User: The target is a TetR family transcriptional regulator from Desulfovibrionaceae.

Target sequence: MSKRMDRISRREQIAEEALKLAAKGISSITMDKVSKACGIVPSALYRHYKNKDEILDGLRDLVRNKLLENAKLATAEENSPLSALKNLALRHADLLYNHPGIPRLLFSEAALEKNSIRRKTMLTVMNEYRSAAARIAGKGQELGEIRKDVTPEDVVFMLLGTVVPPSFLFHISNGEFDPRVQVKRNLVLFEEAVKFRNEDE

Starting minibinder: GKSKKQLRLEAMKEIFEAEIEEYEKLSKNNSPEVKKFANKMIEQLKEMLPAIEELEEEEEDDDDDDDDDDDDDDDDDD

Here is the predicted structure of the unmutated complex.
Amino acid sequence: MSKRMDRISRREQIAEEALKLAAKGISSITMDKVSKACGIVPSALYRHYKNKDEILDGLRDLVRNKLLENAKLATAEENSPLSALKNLALRHADLLYNHPGIPRLLFSEAALEKNSIRRKTMLTVMNEYRSAAARIAGKGQELGEIRKDVTPEDVVFMLLGTVVPPSFLFHISNGEFDPRVQVKRNLVLFEEAVKFRNEDE
Amino acid sequence: GKSKKQLRLEAMKEIFEAEIEEYEKLSKNNSPEVKKFANKMIEQLKEMLPAIEELEEEEEDDDDDDDDDDDDDDDDDD
């Protein structure tokens, strides 16, 4: 009985396929196109997602999990908070490179009107991610690696500035340059800007 | 009035211009190394603005609102 496919696993499989469609534009996400991409009949899709808005909710959950896992892995792989932040930026660039639907989803929902529930939900996801990164920055300040005269939130703002614009440019240029080269250059300047200096006390 | 695509383009530009303003604040109030970083980010963001406008116009002209599926041999949603 293939019914042992978990509903949670099936919902995630559908969300992964919808994320691939999102790379072509959010308008590419329709109930018919998602069911075709998954190789299922529409009635099977409707058992998991009642409409496009529910699919978009599933995509946001998927993106949230990918971002938070990225932050977890960045710290698990590195000995120091400053090295973990740099690893986070490099892993973030790889995530966007391998999932071009992510920047399309995030940018599309950020451009919605301010009262939109979808925009507010997306901002909550991004704030969770920023908070995870800010905890790493704060630890770096406690250990004397990162300057204390810049807030952890500003450190994260600068960190994301190293990666998000180059990765977005990569996507809108159809991959005509490798954004990771620019990210590595930006990270050299980032480290110089945020590292602890005795005269900053 | 303005089309939905024109409103989206204006919102995108406002987001990037707000980002530039934040880096301009950083460049005024911090160390030479923070200023150098902020100015580099401003340079990159300003280079993105014309590319975003060109892409949005091309997507409006080339991107059909019918949501065509490029992966199937049957492109119609009948």

Model: All structures and binding outcomes here are predictions, and none are measurements.

User: What does Q44F/E59M/D70E do to the binder?

Model: It ranks about level with the start, which stays. In helix 2, F44 trades a hydrogen bond to target N186 for packing against target P165, P166 and L169. In the tail, M59 gives up a salt bridge to target R104, and position 70 remains unengaged. Gains and losses may cancel.

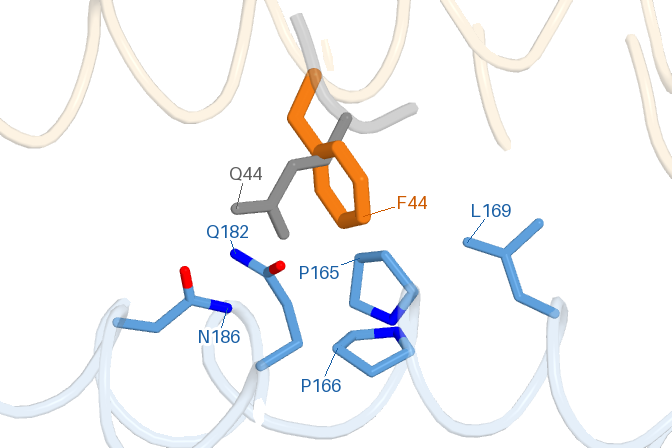
Q44F near target P165, L169 and N186, with the old side chain gray, the new one orange and target residues blue. The close-ups each come from a single predicted structure, whose polar contacts are dashed; the text counts only contacts that most of the models share.

User: And N29F/V34L/Q44E?

Model: Predicted affinity rises, making this the best design so far. Previously unengaged, loop position 29 now rests on target D149 and V150. In helix 2, L34 reaches target M158 instead of A193, while E44 keeps the hydrogen bond to target N186, adds another to Q182 and touches P165. Any of these could help, and all carry forward.

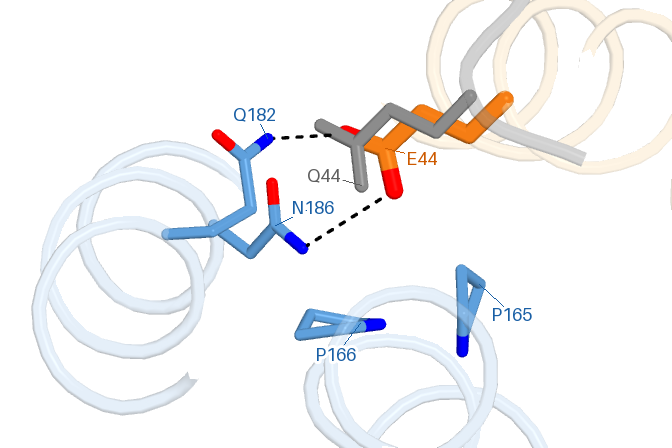
Q44E beside target P165, Q182 and N186.

User: How does Y23F/F37S/M48F compare with that?

Model: It ranks far worse, with no reliable binding arrangement. Binder F37, in helix 2, normally fills a largely hydrophobic patch formed by target M158, T162, L189, F190 and A193. Small, polar serine probably cannot replace it, though the other mutations may contribute.

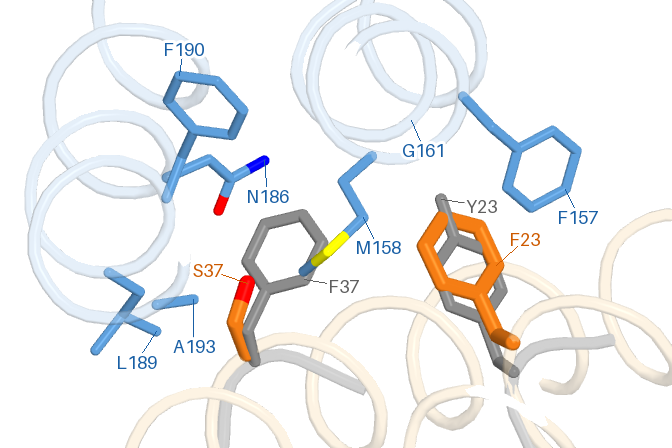
F37S and Y23F with target F157, M158, L189 and F190.

User: What about L34Q/K36A/F37Y/L45Y, all in helix 2?

Model: Predicted affinity holds about steady, so nothing is adopted. Y37 preserves the ring's packing and hydrogen-bonds to the backbone of target M158 and T162. Q34 bonds to the backbone of target A193, and Y45 reaches target V164 and P165. Perhaps offsetting this, A36 leaves target L189, and binder F29 loses its contacts.

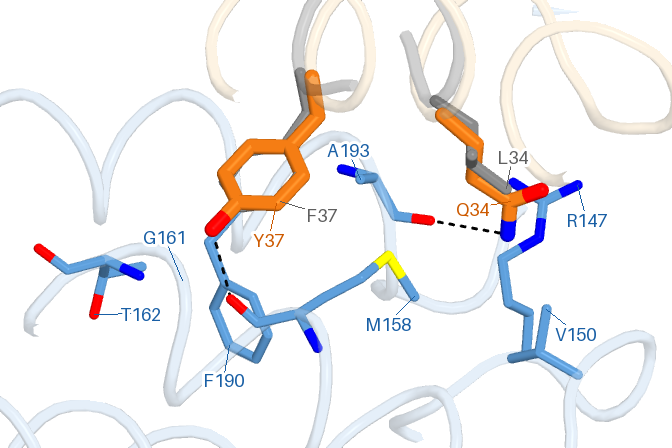
F37Y and L34Q among target R147, M158, T162 and A193.

User: How does A11M/L26D/F37A/L55Q fare?

Model: The modelled interface deteriorates sharply. A37 retains only target M158 and L189, while charged D26, in helix 1, abandons target F157 and M158. Those hydrophobic losses seem to outweigh M11's wider packing around target F107 and Q55's hydrogen bond to the backbone of target I172.

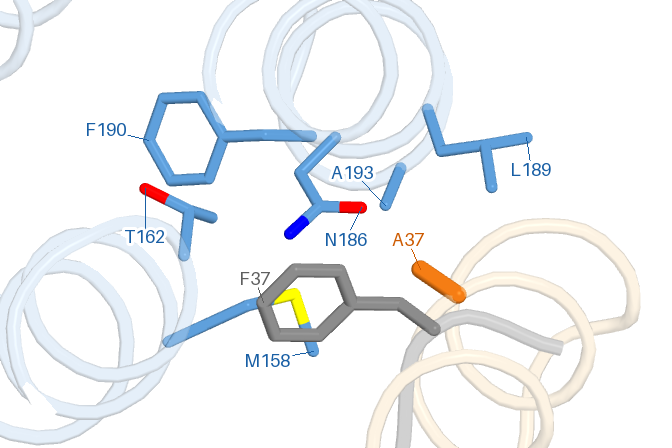
F37A facing target M158, L189 and F190.

User: And E22Q/F37A/L55A?

Model: This scores far below the best design so far and has no dependable placement. Losing the ring at 37 is a likely cause, but the variant also alters binder E22, which lay against target F157, and shortens binder L55, which touched target I172.

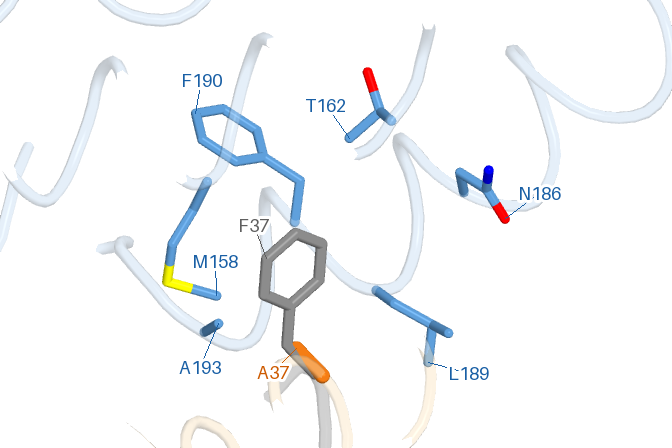
F37A with target M158, T162 and F190.

User: What happens with E19M/E22S/F37V/L55K?

Model: It is expected to be a much weaker binder, and its position is uncertain. Valine is hydrophobic but probably too short to replace F37. Changing binder E19 and E22, both helix 1 neighbors of target F157, and putting a charge at 55 make the cause hard to isolate.

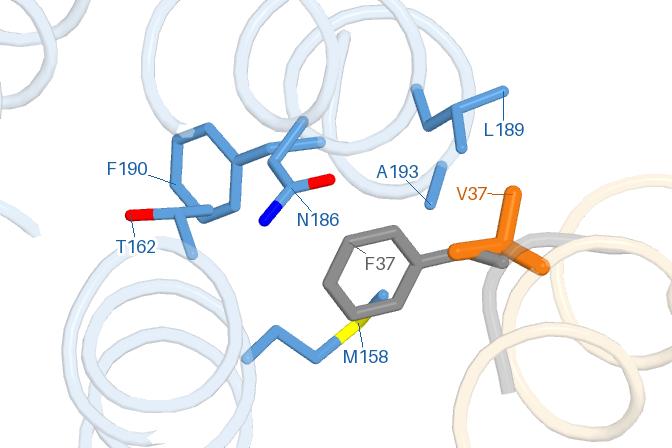
F37V near target M158, L189 and A193.

User: What about R8I/F37Y/E44I/M48F?

Model: Predicted affinity falls steeply. I44 loses the hydrogen bonds to target Q182 and N186, F48 lacks methionine's contact with target F168, and binder Y23 loses its backbone bond to target F157. Broader packing by I8 around target F107 does not compensate. Y37 keeps its packing and was tolerated earlier, so suspicion falls more on 44 and 48.

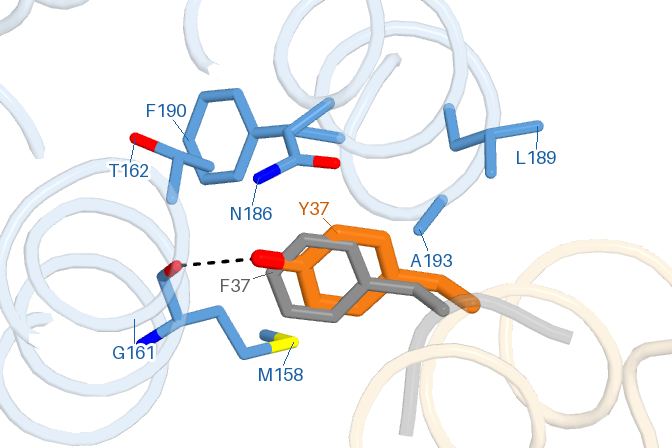
F37Y among target M158, T162 and F190.

User: How about M12K/Y23K/E33Q/F37Q?

Model: The variant ranks much worse, and no convincing complex emerges. Charged or polar side chains replace binder M12, Y23 and F37, which covered hydrophobic surface around target F107, F157 and F190 respectively. Q33 also removes the charge that paired with target R197. Any of these could hurt.

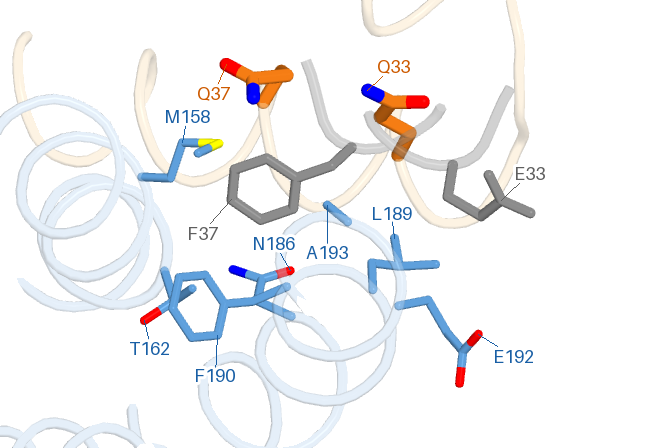
F37Q and E33Q overlaid on the earlier design's pose, near target L189, F190 and E192.

User: And E22A/L26V/L34V/L55V?

Model: It scores far lower, without a trustworthy binding mode. Every side chain shrinks, plausibly loosening the hold on target F157, M158 and I172. Binder F37 is intact, so that ring alone appears insufficient.

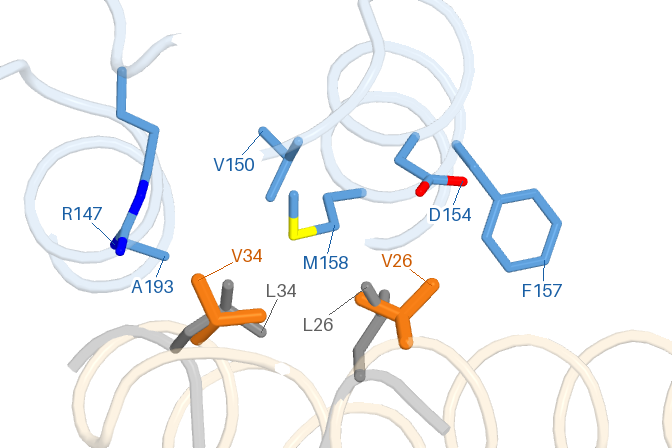
L34V and L26V around target F157 and M158.

User: What does R8Y/M12N/F29Y/K36A do?

Model: The ranking is essentially unchanged, and the best design so far stays. In helix 1, Y8 moves from target A111 to F107 and S108 and hydrogen-bonds to H171, while N12 bonds to the backbone of target F107. Y29 keeps target V150 but loses D149, and A36 lets go of target L189. These positions seem fairly adaptable.

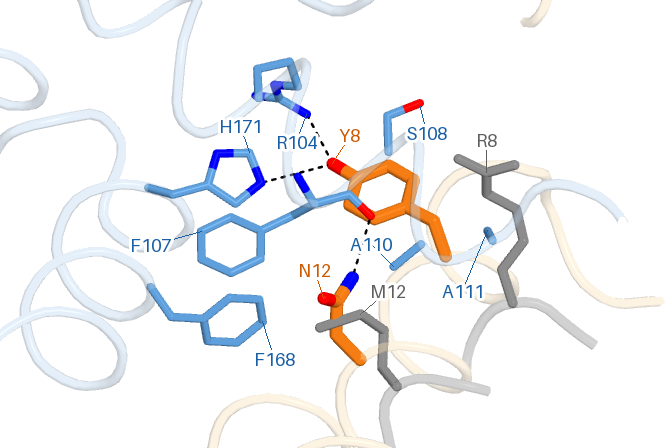
R8Y and M12N beside target F107, S108 and H171.

User: How does A11Y/E33M/L34A/M48Q do?

Model: A much weaker binder is expected, with no well-defined placement. Tyrosine may crowd the spot where binder A11 meets target A111. The other mutations remove the charge facing target R197, shorten the side chain on target M158 and put a polar group by target F168, so the cause is unresolved.

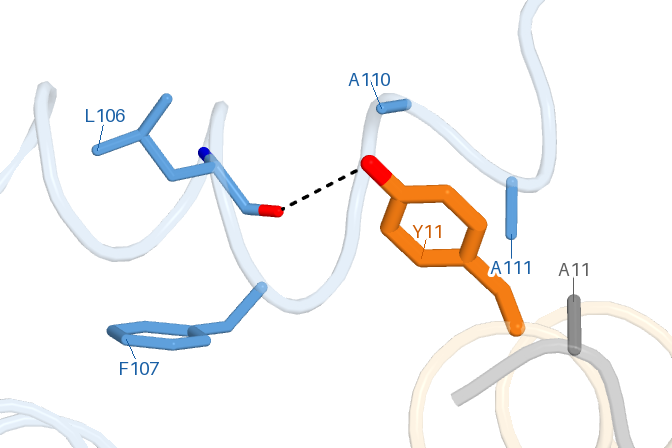
A11Y near target F107, A110 and A111.

User: What about E22I/E33Q/L34I/F37W?

Model: The modelled interface deteriorates badly. Although larger, W37 loses target T162 and A193, and Q33 forfeits the salt bridge to target R197. I22 still touches target F157 and I34 packs more widely, but binder E19, Y23 and L26 each lose an interaction. Tryptophan may fit poorly enough to displace helix 1.

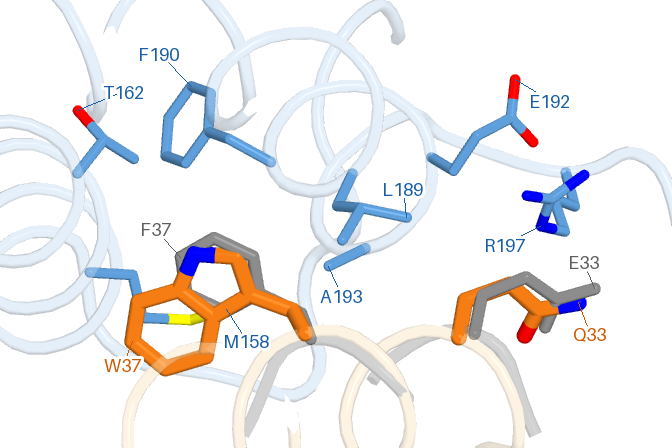
F37W and E33Q with target M158, F190 and R197.

User: And F16V/Y23I/M41H?

Model: Predicted affinity drops greatly, and the binder finds no reliable position. Helix 1 loses the rings that lay on target F168 and F157, while histidine replaces flexible M41 beside target G161. Shorter, branched side chains may cover this surface poorly, though no mutation is tested alone.

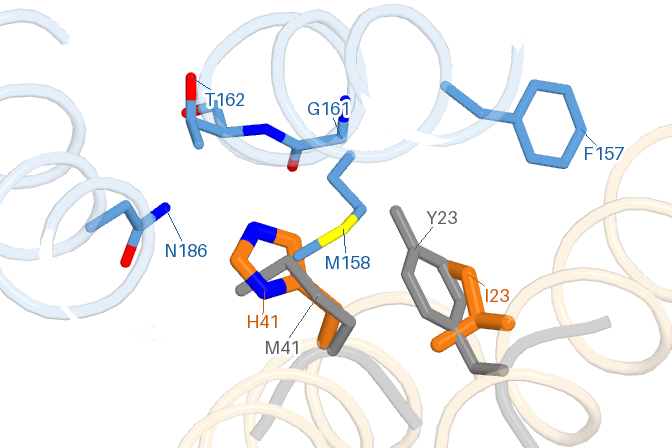
M41H and Y23I near target F157, G161 and N186.

User: How does E19D/F29Y/F37A rank?

Model: Far worse than the best design so far. D19 still touches target F157 and Y29 still touches target V150, but A37 retains only target L189. Since F29Y was tolerated earlier and E19D is conservative, the missing ring at 37 is the likeliest explanation.

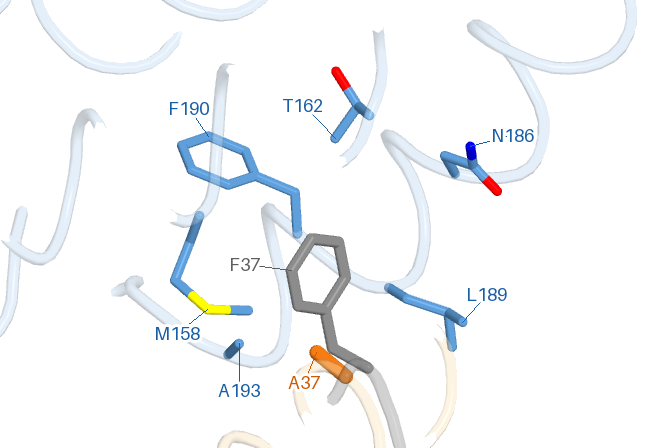
F37A opposite target M158, L189 and F190.

User: What happens with L26T/F29D/E33M?

Model: This variant scores below the best design so far. T26 releases target F157 and M158, D29 releases target D149 and V150, and M33 loses the salt bridge to target R197. Aspartate may also be repelled by target D149.

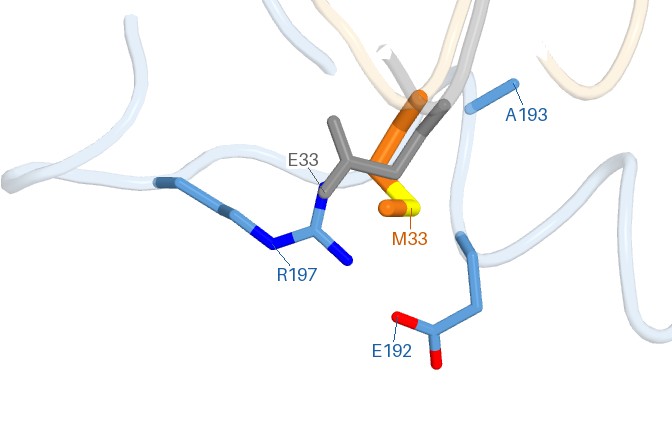
E33M beside target E192 and R197.

User: And Y23F/L26Y/M48V/D77Y?

Model: The modelled interface improves, and these mutations are kept. Y26 maintains packing on target F157 and M158 and adds a hydrogen bond to D154. F23 gives up its backbone bond to target F157 but keeps its packing and reaches G161, so that bond appears dispensable. V48 preserves contact with target P165, F168 and L169, and Y77 in the tail stays unengaged. Y26 is a plausible contributor, though its effect is not isolated.

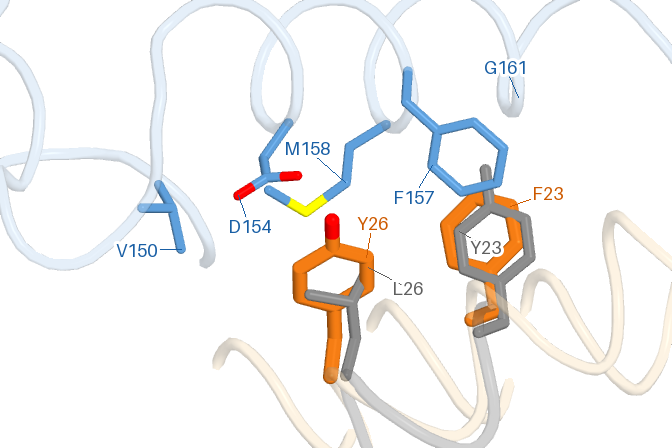
L26Y and Y23F against target D154, F157, M158 and G161.

User: Which design comes out best overall?

Model: That last variant, which ranks better than the start and has a confidently predicted interface. It carries Y23F/L26Y/N29F/V34L/Q44E/M48V/D77Y.

Final sequence: GKSKKQLRLEAMKEIFEAEIEEFEKYSKFNSPELKKFANKMIEELKEVLPAIEELEEEEEDDDDDDDDDDDDDDDDYD

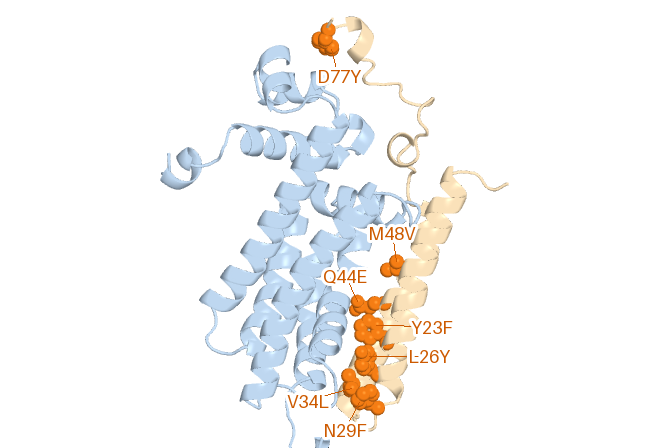
The final complex, with the target pale blue, the binder pale orange and side chains that differ from the start as orange spheres.

User: What does this target want from a binder?

Model: The predictions favor phenylalanine at binder position 37, filling the patch around target M158, L189 and F190, with tyrosine sometimes tolerated. They also favor aromatic rings at 23 and 26 over target F157 and M158, with Y26 bonding to D154. Hydrophobic support comes from binder F29 and L34 on target V150 and M158, and from binder F16 and V48 around target F168. At the edges, binder E33 pairs with target R197, and binder E44 hydrogen-bonds to target Q182 and N186.

The predictions disfavor small residues, glutamine or tryptophan at 37, smaller or polar replacements for leucine at 26, and loss of the charge at 33. Because the mutations came in groups, each of these preferences is an inference.